# A helical minibinder on the strands of a bacterial sporulation protein

The surface this binder covers is mostly strand, with loops at its borders. One strand offers small and greasy side chains, a tyrosine and an asparagine. Another offers valine, arginine, cysteine, leucine and glutamate. The loops add an isoleucine, an aspartate and a lysine, so the patch is greasy in the middle with charge close by. The target is Sporulation protein, from Bacteria, and the sequence shown may be only one domain of it. Everything below, structures and outcomes alike, is a structural model's likely but unverified prediction, not a measurement.

Target sequence: MNNCFTQTVSEICGLEATTLITGYKYSVYNGHAVVVEGHKGIAVYNDCNVCFSLKKGKLAVKGSSLSVRCLEKDFAVIVGNIASVAVDNG

Starting binder, 91 residues: MARKFIKEAAEALKELGISEKDVIILLMQLYGADTEEEAVKRLDKAMKGDSKAMNRFYLKLVEFLEKNGVPVKGEAIVRFLNLLIEFFSDN

Predicted complex (target, then binder):
């Protein structure tokens, strides 16, 4: 398990695995919810696109019937029909 | 601090038809306050020490907008949400 992860990190990024867990994080639950941690604010909010600013770049949650059910300083929960979650490193 | 937030929130939500008076009414409902002054004082305290206050006010606004048929989306909402994050982050 950690060999595959470690190999991927070494080959693509040249970084220790621990440096990949800082900054921001998102988790997708059964295509119906996305939990976002470490956002720096909201850039877009509509039925099909909820986009967050990150320290570097943006995180876009796309789908249908999207709404923000929880919003805190650096934490958010988006619910709806989740089609994709994409990171744009700007 | 609370009064400044109320004015800026109303400005961000202006194009949705939400006035400063509407924001104050929402705060009175949120805190069960009988007067504007009481609601403002409770908001001021919450902004200084209640880590959940931002989410509670956000959800109250969503409820209000939905009841009045105002879509919770678009640039005005984005500006308001970023204002919430700004004012509640510096405690």
């Amino acid at each position: 398990m950690n060999n595959c992860f470690t190999q991927t990190v070494s080959e693509i990024c040249g970084l220790e695995a621990t440096t990949l867990i800082t900054g921001y994080k998102y988790s997708v639950y059964n295509g119906h919810a996305v939990v976002v941690e470490g956002h720096k604010g909201i850039a877009v909010y509509n039925d099909c696109n909820v986009c967050f600013s990150l320290k570097k770049g943006k995180l876009a949650v796309k789908g249908s019937s999207l709404s923000v059910r929880c919003l805190e300083k650096d934490f958010a929960v988006i619910v709806g029909n989740i089609a994709s979650v994409a990171v744009d490193n700007g | 601090m609370a009064r400044k937030f109320i004015k800026e929130a109303a400005e961000a939500l202006k194009e949705l038809g939400i006035s400063e008076k509407d924001v104050i009414i929402l705060l009175m409902q949120l805190y069960g306050a009988d007067t504007e002054e009481e609601a403002v004082k409770r908001l001021d305290k919450a902004m200084k020490g209640d880590s959940k206050a931002m989410n509670r006010f956000y959800l109250k606004l969503v409820e209000f907008l939905e009841k009045n048929g105002v879509p919770v989306k678009g640039e005005a909402i984005v500006r308001f949400l970023n204002l919430l994050i700004e004012f509640f982050s510096d405690n």

The binder meets the target with helix 4, helix 5 and the loop between them. On helix 4, M54 touches the target's E72 and K73, N55 sits on C70 and hydrogen-bonds to the backbone of L71, and Y58 rests on V68 and L71 while hydrogen-bonding to the backbone of V68. In the loop, V72 meets target Y45, binder K73 pairs with D47 beside N46, and G74 shares a backbone hydrogen bond with Y45. On helix 5, I77, V78 and L81 cover I42 to Y45 and reach L71, N82 hydrogen-bonds to the backbone of I42, I85 meets L71, and S89 touches the target's K73.

Each round changes the current lead, and a mutation is carried forward only if the result is predicted to bind better.

## Round 1: V72I

Here's what V72I does to this binder: it is predicted to keep affinity unchanged, so V72 stays. This loop residue rests on target Y45, and the isoleucine touches that tyrosine only lightly. Y58 gains a hydrogen bond to Y45 but loses its contact with L71. Valine and isoleucine are both greasy and close in size, which may be why so little changes.

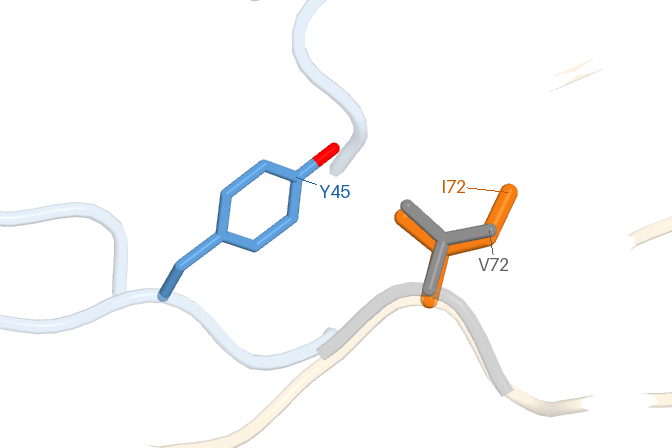
V72I in close-up beside target Y45, with the old side chain gray, the new one orange and the target blue. Each close-up shows one of several predicted models, with close polar atoms joined by dashes; the discussion ignores those that don't recur across predictions.

## Round 2: K73R and S89T

K73R with S89T in the binder is expected to leave affinity for the target intact, and neither is carried forward. In the loop, K73 touches N46 and forms a salt bridge with D47; R73 touches Y45 and N46 instead, without the salt bridge. On helix 5, T89 keeps serine's contact with the target's K73. Arginine preserves the positive charge near D47, which probably helps it stand in for lysine.

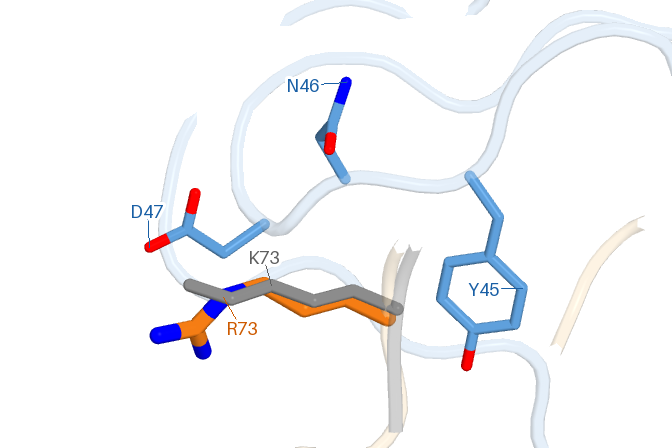
K73R in close-up, with target residues Y45, N46 and D47.

## Round 3: K73F

Judged against the current lead, K73F is predicted to confer diminished binding to the target, and K73 remains. The phenylalanine lies against Y45 and N46, much as arginine does, but the salt bridge with D47 is gone. M54 picks up L71 and drops the target's K73, while Y58 loses L71. The likely difference from arginine is charge: phenylalanine has none to offer D47.

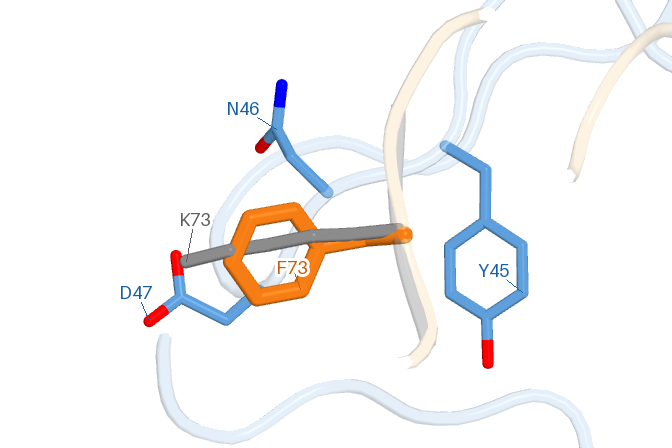
K73F in close-up, with target residues Y45, N46 and D47.

## Round 4: S89E

The short version for S89E: likely no change, and the serine stays. S89 sits late in helix 5, touching the target's K73. Glutamate could in principle pair with that lysine, yet the model shows no steady contact between E89 and the target. M54 gains a contact with L71. An opposite charge nearby seems to count for little if the side chain doesn't settle against its partner.

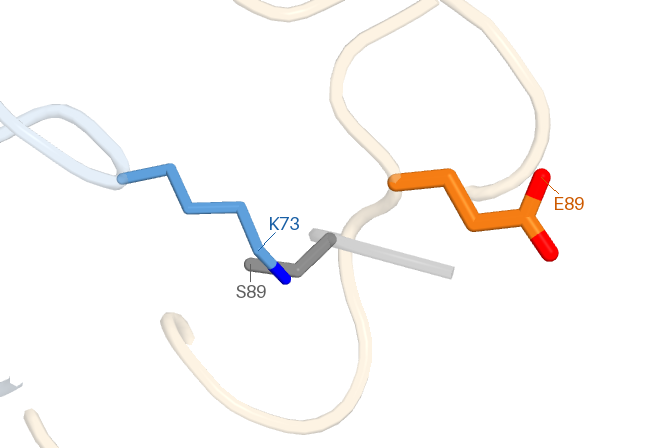
S89E in close-up, with the target's K73.

## Round 5: Y58A

The binder with Y58A is predicted to underperform the current lead, so Y58 stays. This helix 4 tyrosine covers V68 and L71 and hydrogen-bonds to the backbone of V68; A58 has no steady contact with the target. Elsewhere, N82 touches I42 and I85 touches the target's K73, but M54 loses that lysine and the binder's K73 loses its salt bridge with D47. Alanine is probably too small to replace the ring.

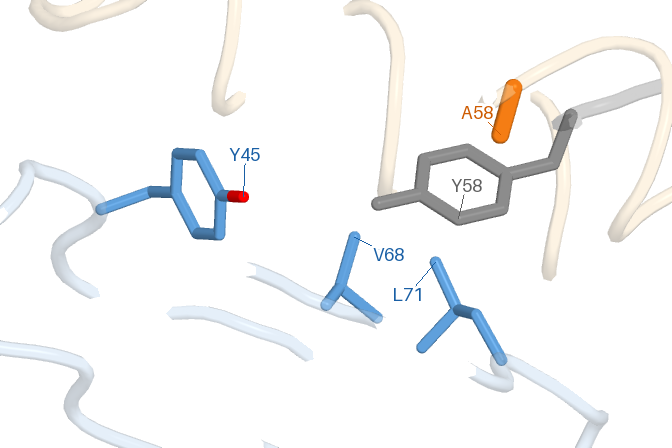
Y58A in close-up, with target residues Y45, V68 and L71.

## Round 6: N82L

Here's what N82L does to this binder: it is predicted to lower affinity by a large margin, and N82 is kept. The asparagine, on helix 5, hydrogen-bonds through its side chain to the backbone of I42. Leucine is similar in size but can't form that bond, which is the likely cost. The model doesn't settle on a placement for the variant, so its new contacts can't be read.

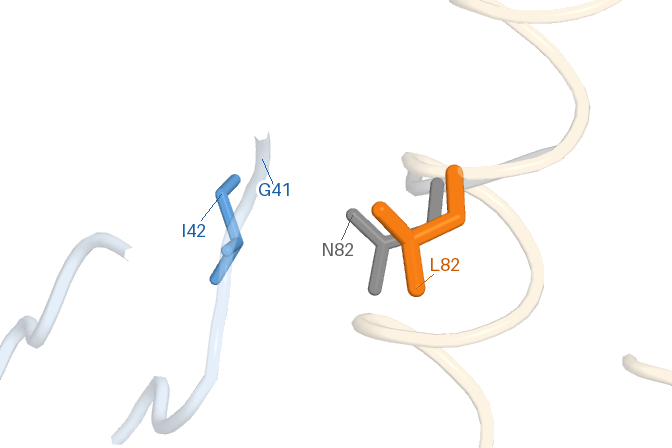
N82L laid onto the earlier design's pose, with target residues G41 and I42.

## Round 7: V78W

V78W in the binder is expected to lower affinity for the target, and steeply; the valine stays. V78 sits on helix 5 against four target residues in a row, I42, A43, V44 and Y45. Tryptophan is greasy too, but far larger, and probably more than this close contact can take in. The model finds no dependable position for the variant.

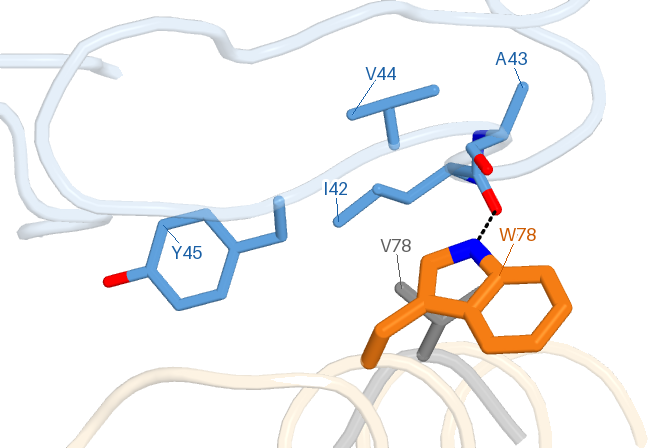
V78W in close-up, with target residues I42, A43, V44 and Y45.

## Round 8: V78F and N82D

Judged against the current lead, V78F with N82D is predicted to confer much weaker binding to the target, and neither is kept. Both positions lie on helix 5: V78 covers I42 to Y45, and N82 hydrogen-bonds to the backbone of I42. The first mutation adds bulk and the second a negative charge, and either could hurt. With both made together and no reliable pose, the loss can't be divided between them.

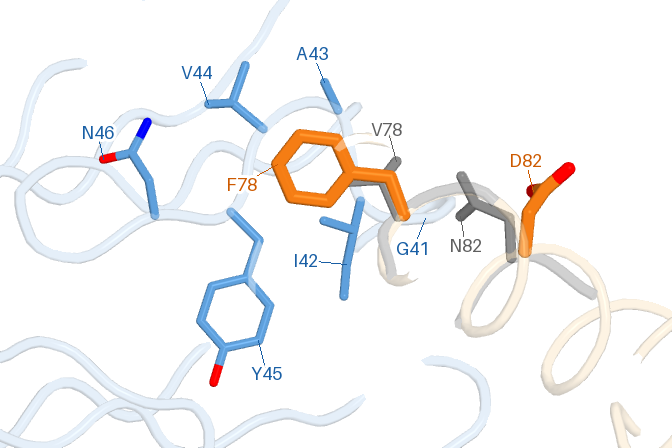
V78F and N82D laid onto the earlier design's pose, with target residues G41 through N46.

## Round 9: L81Q

The short version for L81Q: likely better binding, and Q81 joins the current lead. On helix 5, L81 lies against I42, Y45 and L71, and glutamine touches the same three residues. The only listed gain is elsewhere, where M54 now reaches L71. The contacts don't really explain the improvement. They do show that a polar side chain can hold this spot without giving up its greasy neighbors.

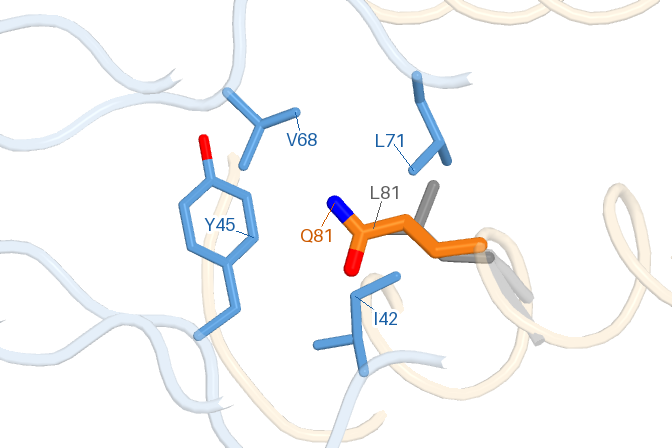
L81Q in close-up, with target residues I42, Y45, V68 and L71.

## Round 10: N55T

The binder with N55T is predicted to outbind the current lead, so T55 is carried forward alongside Q81. On helix 4, asparagine touches C70 and hydrogen-bonds to the backbone of L71. Threonine keeps the hydrogen bond and gives up the C70 contact. Y58 also loses its hydrogen bond to V68 and its contact with L71. Fewer contacts come with a better prediction, and nothing in the list says why.

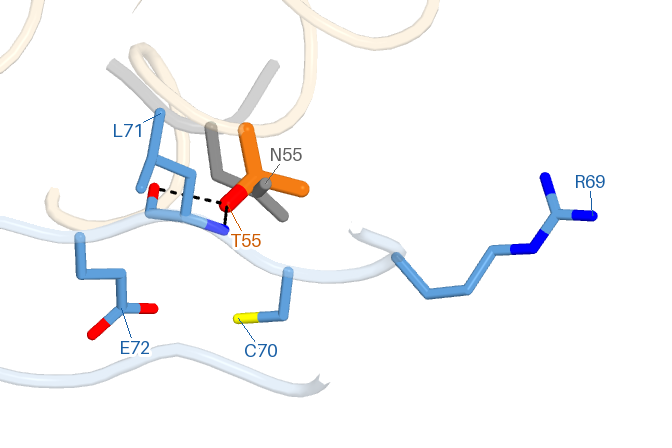
N55T in close-up, with target residues R69, C70, L71 and E72.

## Round 11: M54N and L59D

Here's what M54N with L59D does to this binder: it is predicted to lower affinity severely, and both original residues stay. On helix 4, M54 covers L71 and E72, while L59 only grazes V68 and R69. Both mutations trade a greasy side chain for a polar or charged one, which may be costly here. The variant has no trustworthy pose, and the pair leaves the blame shared.

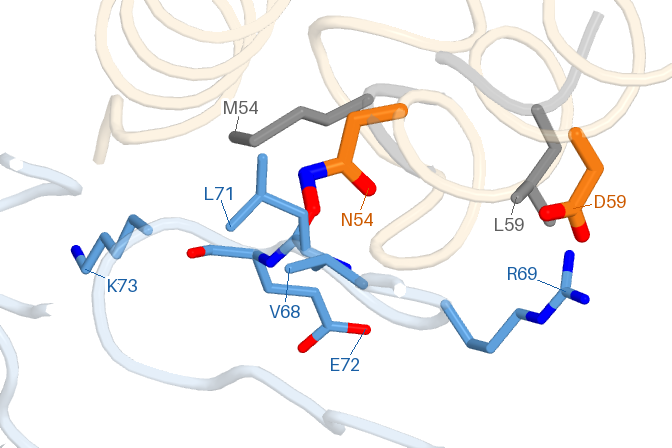
M54N and L59D in close-up, with target residues V68, R69, L71, E72 and K73.

## Round 12: Y58V

Y58V in the binder is expected to lower affinity for the target by a wide margin, so the tyrosine stays again. In the current lead, Y58 rests on V68. Valine is greasy but much smaller and has no aromatic ring, and like alanine before it, it probably can't fill the tyrosine's place. No firm placement emerges for the variant, so the loss can't be traced to particular contacts.

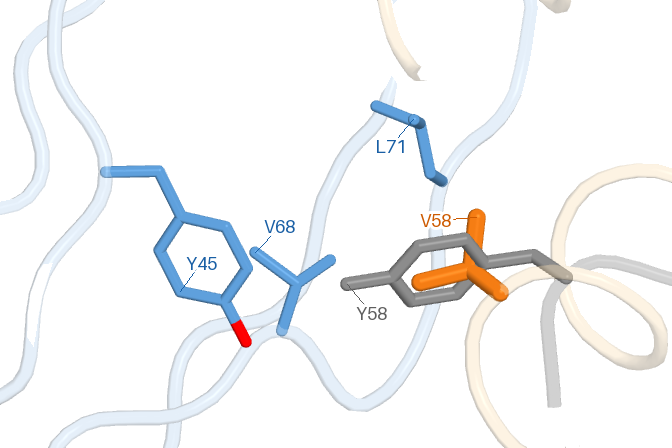
Y58V in close-up, with target residues Y45, V68 and L71.

## Round 13: T55I

Judged against the current lead, T55I is predicted to confer far poorer binding to the target, and T55 remains. Threonine's side chain hydrogen-bonds to the backbone of L71. Isoleucine has a similar branched shape but no hydroxyl, so it can't make that bond, the most likely reason for the drop. The model can't place this variant with any assurance.

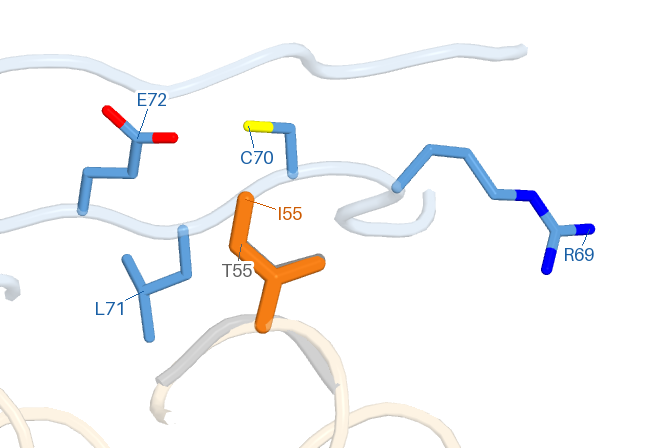
T55I laid onto the earlier design's pose, with target residues R69, C70, L71 and E72.

## Round 14: V78F and I85Y

The short version for V78F with I85Y: likely much worse binding, and neither is carried forward. Both sit on helix 5, where V78 covers I42 to Y45 and I85 touches L71 and the target's K73. Each mutation puts a larger aromatic ring where a compact greasy side chain was, and crowding is a plausible cause. The pose is unresolved, and the two effects can't be separated.

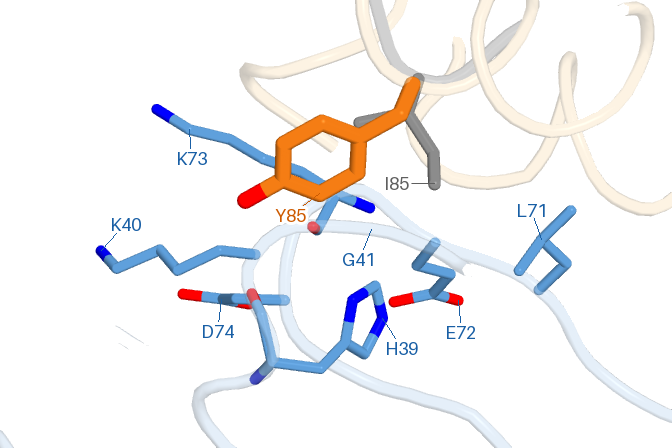
I85Y laid onto the earlier design's pose, with target residues H39, K40, G41, L71, E72, K73 and D74.

## Round 15: V70L and S89Q

The binder with V70L and S89Q is predicted to outbind the current lead, and both mutations are carried forward. Position 70, in the loop, has no steady target contact before or after. On helix 5, Q89 only skims the target's K73, which serine touched more firmly. The visible gains belong to the binder's K73, which now meets Y45 and D47 and hydrogen-bonds to the backbone of L66. Which mutation matters, or whether both do, is unresolved.

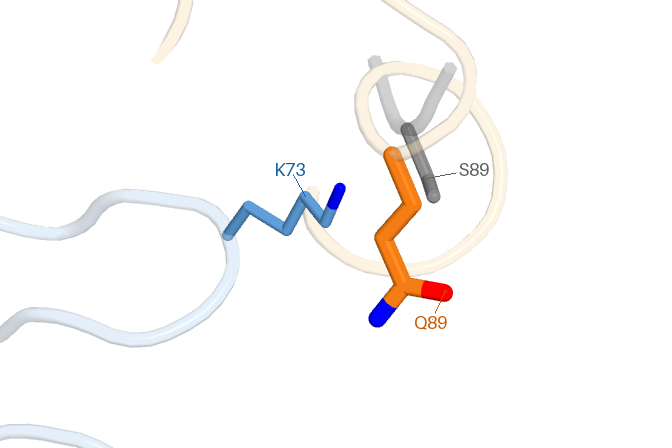
S89Q in close-up, with the target's K73.

## Round 16: T55L

Here's what T55L does to this binder: it is predicted to lower affinity, so T55 stays. Leucine gains a contact with C70 but loses threonine's hydrogen bond to the backbone of L71, and I85 lets go of L71 as well. As with isoleucine, the missing hydroxyl is the likely cost, and the added greasy contact doesn't appear to make up for it.

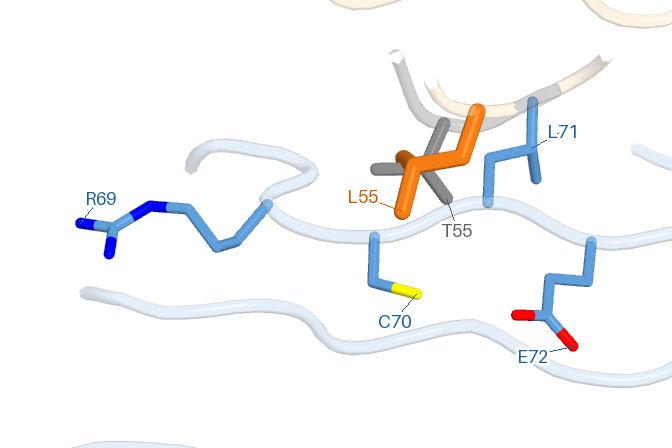
T55L in close-up, with target residues R69, C70, L71 and E72.

## Round 17: T55M and N82I

T55M with N82I in the binder is expected to lower affinity for the target drastically, and neither is kept. T55 on helix 4 and N82 on helix 5 each hydrogen-bond to target backbone, at L71 and I42 respectively. Methionine and isoleucine can do neither job with their side chains, which probably explains much of the loss. The model commits to no pose, and the shares remain unknown.

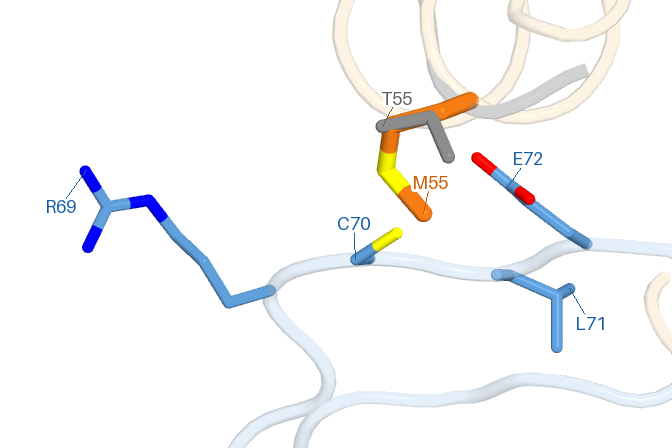
T55M laid onto the earlier design's pose, with target residues R69, C70, L71 and E72.

## Round 18: M54L

Judged against the current lead, M54L is predicted to confer no change in binding to the target, and M54 stays. On helix 4, methionine touches L71, E72 and K73; leucine keeps the first two. T55 gains hydrogen bonds to L71 and E72, while I85 loses L71. Leucine is also greasy and of similar size, which probably lets it serve nearly as well.

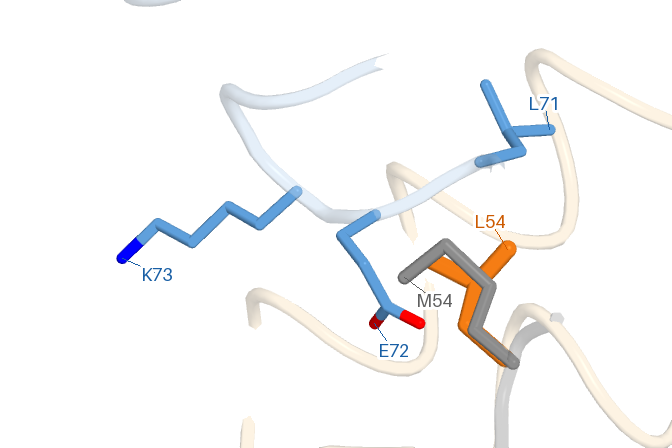
M54L in close-up, with target residues L71, E72 and K73.

## Round 19: N82F

The short version for N82F: likely far worse binding, and N82 is kept. Its side chain still hydrogen-bonds to the backbone of I42 in the current lead. Phenylalanine can't supply that bond and is bulkier too, so either difference could contribute. Once more, the model offers no pose firm enough to read contacts from.

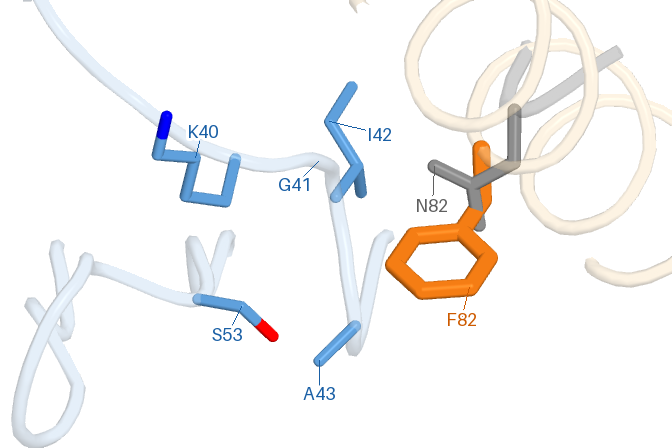
N82F in close-up, with target residues K40, G41, I42, A43 and S53.

## The final binder

The best design is the lead from round 15, carrying N55T, V70L, L81Q and S89Q. It is predicted to bind far better than the start.

Final binder: MARKFIKEAAEALKELGISEKDVIILLMQLYGADTEEEAVKRLDKAMKGDSKAMTRFYLKLVEFLEKNGLPVKGEAIVRFQNLLIEFFQDN

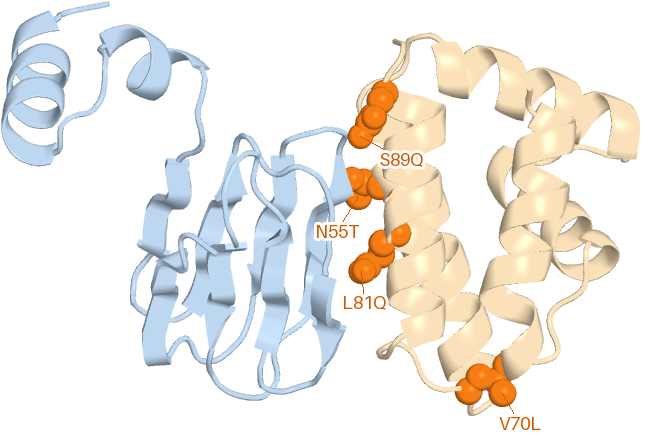
The whole final complex, with the target pale blue, the binder pale orange and the side chains that differ from the start as orange spheres.

## What this target wants from a binder

The predictions favor a greasy core flanked by a few exact polar contacts. On helix 5, position 82 calls for asparagine, whose side chain reaches the backbone of I42. Leucine and phenylalanine each fail there alone, and isoleucine and aspartate fail in pairs. Position 78 favors a compact valine against I42, V44 and Y45: tryptophan is predicted to be very costly, and phenylalanine appears only in failed pairs. Position 81 does better with glutamine than leucine, for reasons the contacts don't show.

On helix 4, position 55 favors a small side chain that can hydrogen-bond to the backbone of L71. Threonine is predicted to beat asparagine, while greasy replacements lose. Position 58 wants tyrosine over V68, since alanine and valine both fall short. Position 54 accepts methionine or leucine; asparagine was tried only alongside L59D, so its own cost is uncertain.

In the loop, position 73 favors a positive charge near D47, with lysine or arginine preferred to phenylalanine. Position 89 is tolerant, and the benefit seen with glutamine there can't be separated from that of V70L. The main things to avoid are greasy side chains where a hydrogen bond to target backbone is needed, and extra bulk at position 78.